A site that mixes exposed hydrocarbon with charged side chains poses a double problem: a binder must cover the nonpolar surface while compensating any charge that it takes away from water. The target here, a helix-turn-helix protein or domain from Bacteroidota, presents such a mixture along its helices and adjoining loops, and the binder is an antibody Fv. All structures and effects on binding are computed, so they are plausible estimates and not measurements.

The target sequence is: MEGRKLRCTQQVAILIRHLRRKKEYSQEYMAAHLDISQNAYSKLETGKIPMTIDRLCEVARILDIAPSDLLAEINADHHL

The starting design is: VH: QVQLVQSGAEVKKPGASVKVSCKASGYTFTDYNINWMRQAPGQGLEWMGWIFPLLGNTKYADKFQGRVTFTLDTSISTAYMELSRLRSDDTAVYYCARSERAGHPLDYWGQGTLVTVSS VL: DVVMTQSPLSLPVTLGQPASISCRSSQSFVGKYAQRIFHWYLQKPGQSPQLLIYKTSNRASGVPDRFSGSGSGTDFTLKISRVEAEDVGVYYCMQSLRAPYTFGQGTKLEIK

Co-folded model of the target and the binder:
Amino acid sequence: MEGRKLRCTQQVAILIRHLRRKKEYSQEYMAAHLDISQNAYSKLETGKIPMTIDRLCEVARILDIAPSDLLAEINADHHL
Amino acid sequence: QVQLVQSGAEVKKPGASVKVSCKASGYTFTDYNINWMRQAPGQGLEWMGWIFPLLGNTKYADKFQGRVTFTLDTSISTAYMELSRLRSDDTAVYYCARSERAGHPLDYWGQGTLVTVSS
Amino acid sequence: DVVMTQSPLSLPVTLGQPASISCRSSQSFVGKYAQRIFHWYLQKPGQSPQLLIYKTSNRASGVPDRFSGSGSGTDFTLKISRVEAEDVGVYYCMQSLRAPYTFGQGTKLEIK
């Protein structure tokens, strides 16, 4: 990013995609465990839709990571 | 093997800046934070902050906020720490160390870089 | 800032005898993840610090089983059941509950 700061939703989406790929899980695998369509999961992972707190917790469980660990490295400074 | 190799010793005058490098190998650079600590001669350890290579986010200890900057060159798996407006009490060995997530254990450390600030 | 207070600061020990180092935090943390925020490091003479015990009681890779960690709340302890010559160095506790992460002052272990 050319000096532009990402929204929290986008940062979380990047981290979740990275962690999923590290575990070698497909988007279809994630979607199935979340009981949503693959297309809906893809939107979560690209940061195009908001992620609810409940959804974050479910994703964290599937990825075997504490929800607090997902958020600890996110820049919460709301720079526009 | 996981390895963090730091740049060599530096001698600086008060008011100058120093930039220490930390080159990582043996793991995927974007998987782990790089933390920076320092240890003044005969003193204990002091945490300065971390940088997360995946996102480029930083956390600085308040004491160093405004004087320290962490940067990356991900193409060579290298983290940098720059400390400005140096004072004699910044004389220390500076260490990098990795952690998997923020607040996780510092499992591998660099060899340390002595920075001496003297008039 | 969370202050970590170690005792003793100097620990002369006879080879083969037990040793104990305590670390007290100025703030307590309780809950599901309370154990994961305290760690111990050993800095041998002329070396970088190395991870010794993580998350209160887990030994790092290659650490002998004569080392053990325990504690909760504000009080944490590192024990060595039988001190060996290779155990000489400065021991640091660390909290990672709240930034800035902080270390204790260090305990210098020496052989009498």

Residues are numbered sequentially along each chain, without an antibody numbering scheme. Each variant is made from, and compared with, the best design so far, called the template.

Aspartate in place of heavy-chain Leu55 is, on this modelling, a large loss for binding. The leucine, in CDR-H2, rests against target Gln11 and Ile14, whereas the variant cannot be placed reliably on the target. A short carboxylate is presumably a poor cover for this uncharged patch and costly to remove from water.

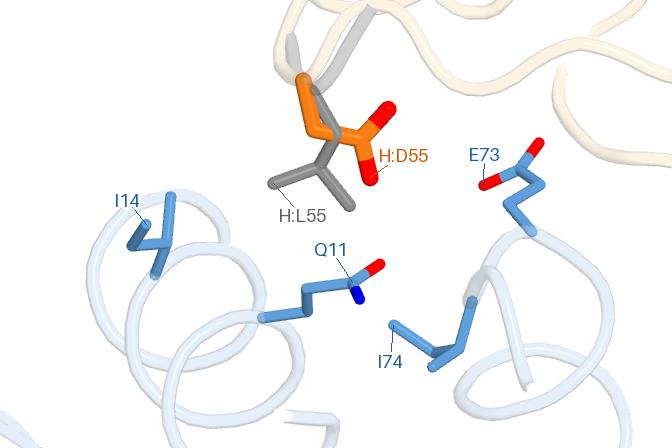
Aspartate in place of heavy-chain Leu55, laid onto the template's pose near target Gln11 and Ile14, with the old side chain gray, the new one orange and target residues blue. Dashes in these pictures mark polar contacts in a single prediction; some don't hold up in repeat predictions, and the text doesn't count them.

With asparagine in place of heavy-chain Asp31 and tyrosine in place of heavy-chain Leu54, predicted affinity falls steeply. In the template, Asp31 of CDR-H1 hydrogen-bonds to target His18 and touches Lys22, while Leu54 covers target Ile14, Leu15 and His18. The variant has no dependable pose, and this comparison alone cannot separate the lost charge from the added bulk.

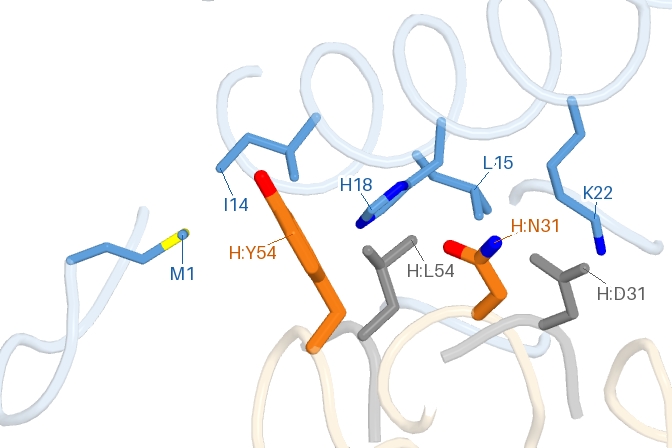
Tyrosine and asparagine in place of heavy-chain Leu54 and Asp31, near target Ile14, Leu15, His18 and Lys22.

According to the model, arginine in place of heavy-chain Phe52 likely diminishes binding greatly. The CDR-H2 ring lies against target Leu15 and Glu73. Although arginine could in principle pair with that glutamate, no trustworthy complex emerges; perhaps its long, charged side chain cannot be accommodated beside the leucine.

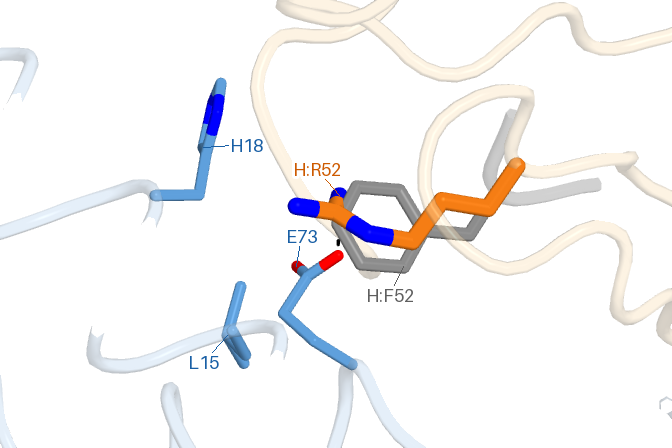
Arginine in place of heavy-chain Phe52, with target Leu15, His18 and Glu73.

When arginine in place of heavy-chain Phe52 is combined with tyrosine in place of heavy-chain Arg101, predicted binding is weakened. In the template, Arg101 of CDR-H3 contacts target Ile65 and forms a salt bridge with Glu73. The loss is smaller than with Arg52 alone, but the pose is again uncertain and does not show why.

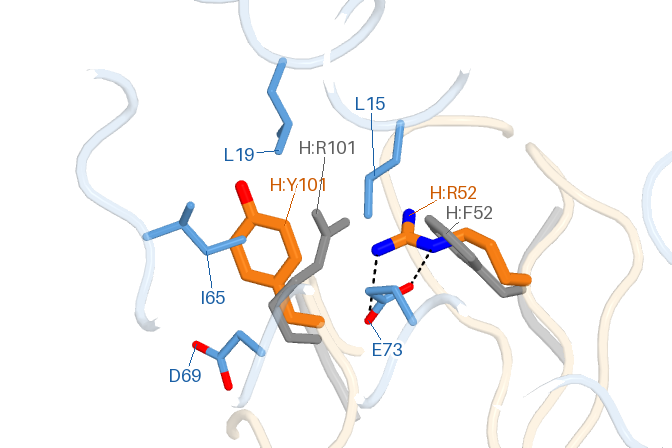
Tyrosine and arginine in place of heavy-chain Arg101 and Phe52, near target Leu15, Ile65 and Glu73.

Relative to the template, arginine in place of heavy-chain Ser99, with isoleucine in place of heavy-chain Arg101, is predicted to favor complex formation. Ser99 has no lasting contact, but Arg99 takes over the salt bridge to target Glu73. Ile101 lies against that glutamate, giving up the old contact with target Ile65. Position 99 may deliver the charge from a better angle, although neither change is tested alone. Both are carried forward.

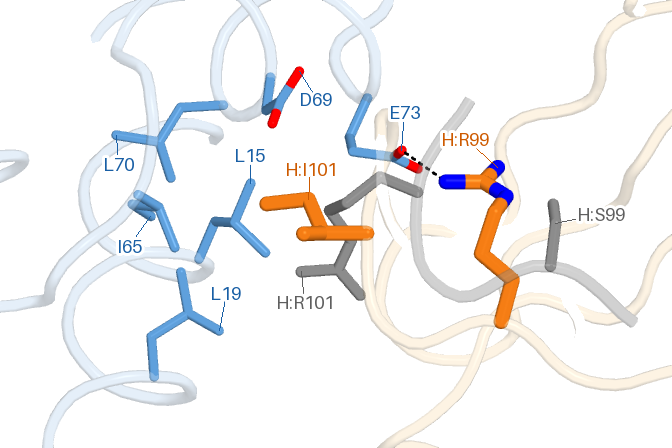
Arginine and isoleucine in place of heavy-chain Ser99 and Arg101, near target Leu19, Ile65 and Glu73.

Tryptophan in place of heavy-chain Asp31 and leucine in place of heavy-chain Asn57 together make the binder less potent in the model. Trp31 keeps a backbone hydrogen bond to target His18 and contact with His18 and Lys22, but loses the side-chain bond. Asn57, in CDR-H2, hydrogen-bonds to target Gln11 and the Glu73 backbone and touches Asn75; Leu57 only meets target Ile74. Nonpolar contact, including a new one between heavy-chain Ile101 and target Ile65, apparently does not repay the lost hydrogen bonding.

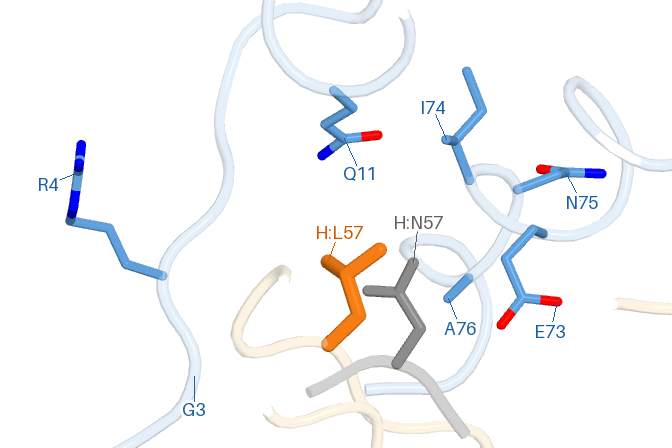
Leucine in place of heavy-chain Asn57, near target Gln11, Glu73, Ile74 and Asn75.

Lysine in place of light-chain Ile37 reads as a predicted gain for binding. The CDR-L1 isoleucine does not engage the target consistently, whereas lysine forms a salt bridge with target Asp69. Light-chain Arg36 moves from that aspartate to target Asp64, so the benefit plausibly comes from pairing more of the acidic surface. In the heavy chain, the Gly103 backbone bonds to target Asp69, and Ala102 trades its backbone bond to target Glu73 for contact with Ile65. Lys37 joins the template.

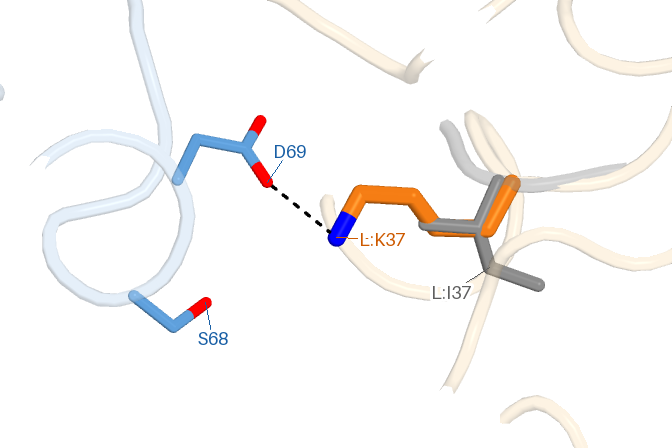
Lysine in place of light-chain Ile37, with target Ser68 and Asp69.

For asparagine in place of heavy-chain Phe52, predicted affinity goes up. The ring's packing against target Leu15 and Glu73 gives way to a hydrogen bond with Glu73, and heavy-chain Leu55 now covers the target leucine. Elsewhere in the heavy chain, Asp31 touches target Lys22, Ala102 shifts from target Ile65 to Leu19, and Gly103 loses its bond to target Asp69. A compact, neutral donor seems to suit this space better than either phenylalanine or arginine. Asn52 is retained.

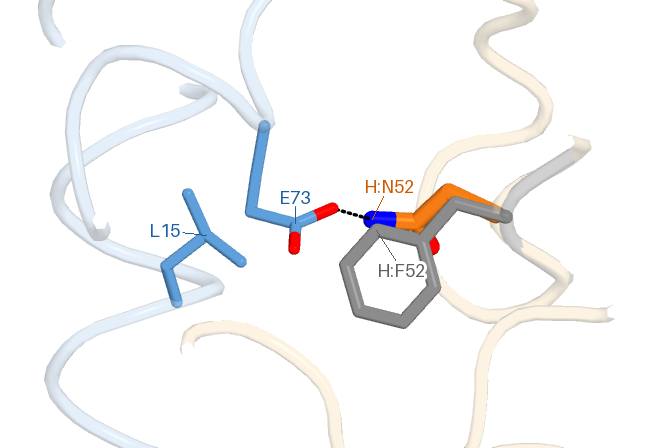
Asparagine in place of heavy-chain Phe52, with target Leu15 and Glu73.

The model indicates that arginine in place of heavy-chain Tyr32, with glutamate in place of heavy-chain Asn57, likely diminishes binding severely. Tyr32 only grazes target Lys22, while Asn57 bonds to target Gln11 and the Glu73 backbone. Glutamate cannot donate hydrogen bonds as the amide does, and each change could bring like charges together. Without a credible pose, these explanations remain conjecture.

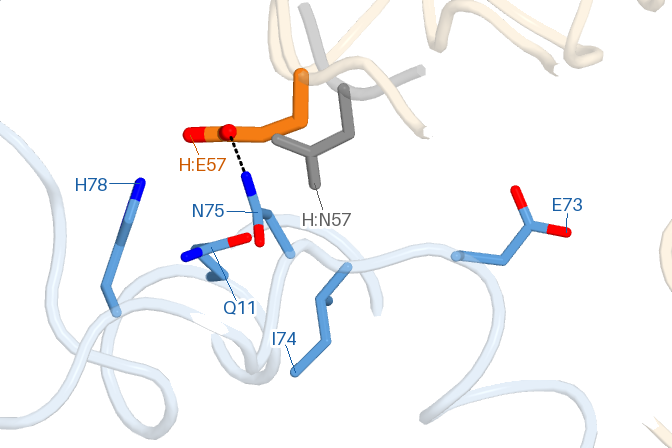
Glutamate in place of heavy-chain Asn57, near target Gln11, Glu73 and Asn75.

When asparagine in place of heavy-chain Asp31 is introduced alone, computed binding is essentially unchanged. The amide preserves the hydrogen bond to target His18, though packing against His18 and Lys22 lapses. The charge therefore appears dispensable, which points to heavy-chain Tyr54 as the likelier cause of the earlier paired loss, albeit on a different template. Asp31 stays.

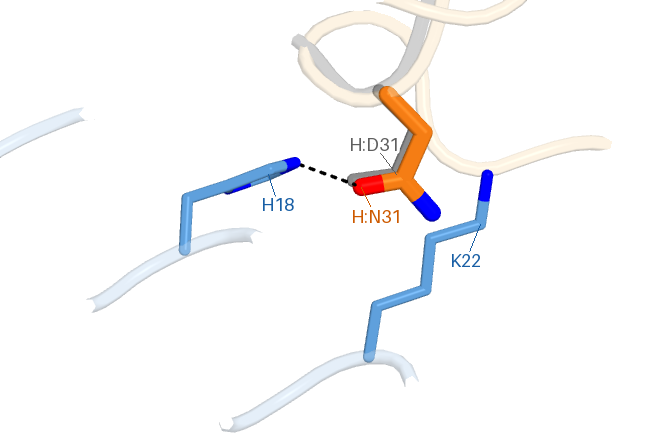
Asparagine in place of heavy-chain Asp31, with target His18 and Lys22.

Methionine in place of heavy-chain Leu54, with lysine in place of heavy-chain His104, seems to leave modelled complex formation unaffected. Methionine covers target Ile14 and His18 as leucine does, but Lys104 gives up the histidine's hydrogen bond and contact with target Asp69. Other contacts rearrange: heavy-chain Asp31 loses its bond to target His18, for instance, while heavy-chain Leu55 reaches target Glu73. The contacts do not clearly explain the even result, and neither change is kept.

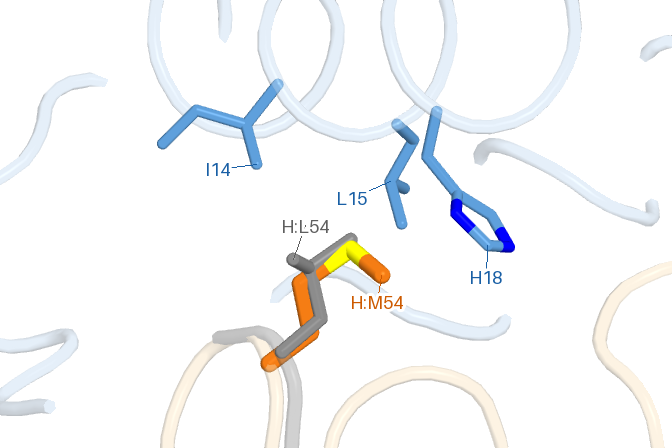
Methionine in place of heavy-chain Leu54, with target Ile14, Leu15 and His18.

Glycine in place of heavy-chain Asn33 is expected to render the binder neither more nor less potent. A hydrogen bond to target Glu73 disappears, but CDR-H1 adjusts: Tyr32 bonds to target Lys22, and Asp31 holds target His18 through its backbone instead of its side chain. The glutamate's remaining partners may be sufficient. The template is unchanged.

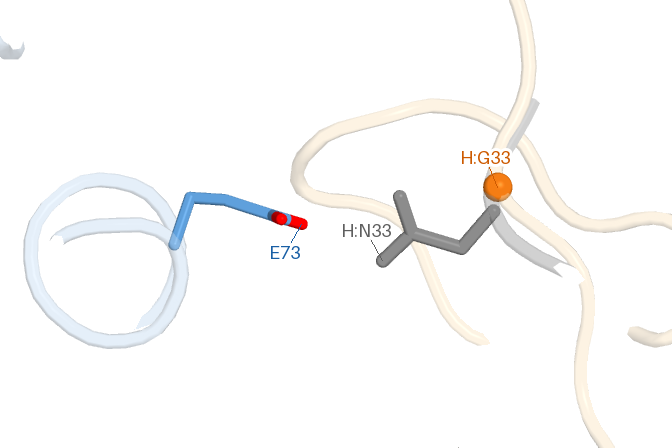
Glycine in place of heavy-chain Asn33, with target Glu73.

Phenylalanine in place of heavy-chain Asn52, with leucine in place of heavy-chain Gly56, amounts to a predicted loss for binding. The ring again lies against target Leu15 and Glu73, removing the hydrogen bond, and heavy-chain Leu55 loses its contact with that leucine. Leu56 rests on target Met1, which glycine scarcely reaches. The earlier single change at position 52 suggests that the reversal could account for the decline, leaving the effect of Leu56 unresolved.

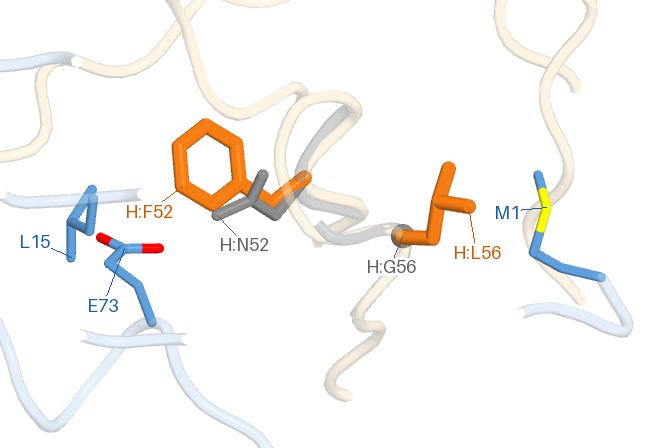
Phenylalanine and leucine in place of heavy-chain Asn52 and Gly56, with target Met1, Leu15 and Glu73.

With threonine in place of heavy-chain Asn33 and lysine in place of light-chain Arg36, predicted affinity stays about the same. Threonine loses the hydrogen bond to target Glu73 and merely brushes it. Lysine reproduces the arginine's salt bridge to target Asp64 and its bond to that residue's backbone, while light-chain Tyr33 gains a bond to the backbone of target Ile65. Either cation appears adequate, and the template stands.

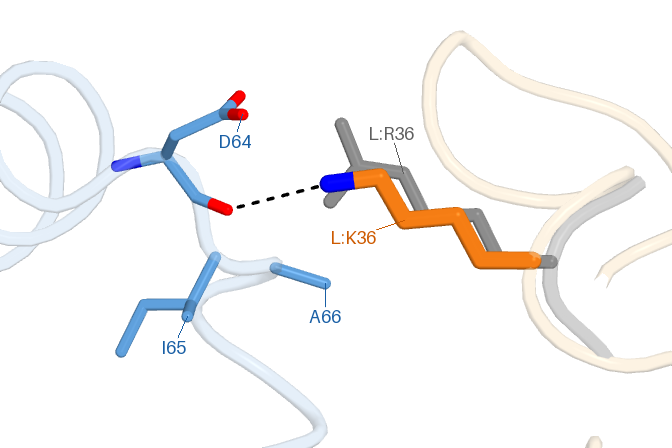
Lysine in place of light-chain Arg36, with target Asp64, Ile65 and Ala66.

By the model's account, valine in place of heavy-chain Thr30 likely has no effect on binding. These similarly shaped side chains both make only glancing contact with target His18, so the hydroxyl probably contributes little. Heavy-chain Asp31 loses its packing against that histidine without evident cost. The change is not adopted.

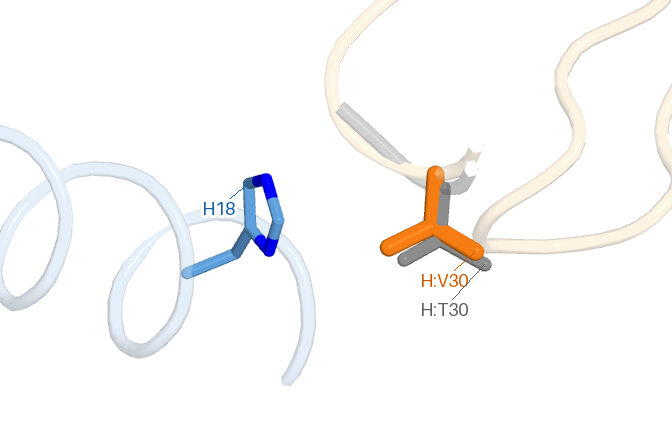
Valine in place of heavy-chain Thr30, with target His18.

The best design overall carries heavy-chain Asn52, Arg99 and Ile101 together with light-chain Lys37. It is predicted to bind far better than the starting design, and its interface is modelled with confidence.

Its sequence is: VH: QVQLVQSGAEVKKPGASVKVSCKASGYTFTDYNINWMRQAPGQGLEWMGWINPLLGNTKYADKFQGRVTFTLDTSISTAYMELSRLRSDDTAVYYCARREIAGHPLDYWGQGTLVTVSS VL: DVVMTQSPLSLPVTLGQPASISCRSSQSFVGKYAQRKFHWYLQKPGQSPQLLIYKTSNRASGVPDRFSGSGSGTDFTLKISRVEAEDVGVYYCMQSLRAPYTFGQGTKLEIK

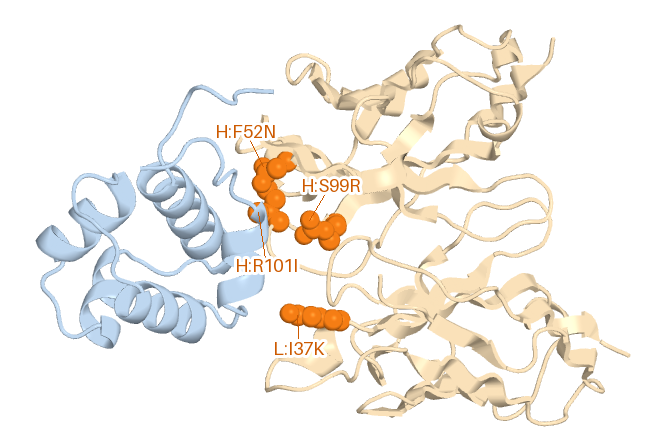
The whole final complex, with the target pale blue, the binder pale orange and side chains that differ from the start as orange spheres.

The predictions favor a binder that meets the target's acidic residues with well-placed cations and hydrogen-bond donors. Target Glu73 is central, taking a salt bridge from heavy-chain Arg99 and a hydrogen bond from the compact Asn52, with Trp50 and Ile101 of the same chain alongside. Target Asp69 and Asp64 pair with light-chain Lys37 and Arg36 respectively, and lysine appears to serve at position 36 too. Over target Ile14, Leu15 and His18, the preferred cover is nonpolar and nonaromatic: leucine or methionine at heavy-chain position 54 and leucine at 55. Heavy-chain Asn57 seems worth preserving as a neutral amide linking target Gln11 and the Glu73 backbone, although it is only ever replaced alongside another change.

Heavy-chain positions 30, 33 and 104 appear more permissive, and position 31 accepts asparagine. The predictions argue against aspartate at heavy-chain position 55, arginine or phenylalanine at 52 and, less directly, tyrosine at 54 and leucine or glutamate at 57. A nearby acid does not by itself justify a positive charge, which seems to improve modelled binding only where the side chain has the room and direction to reach its partner.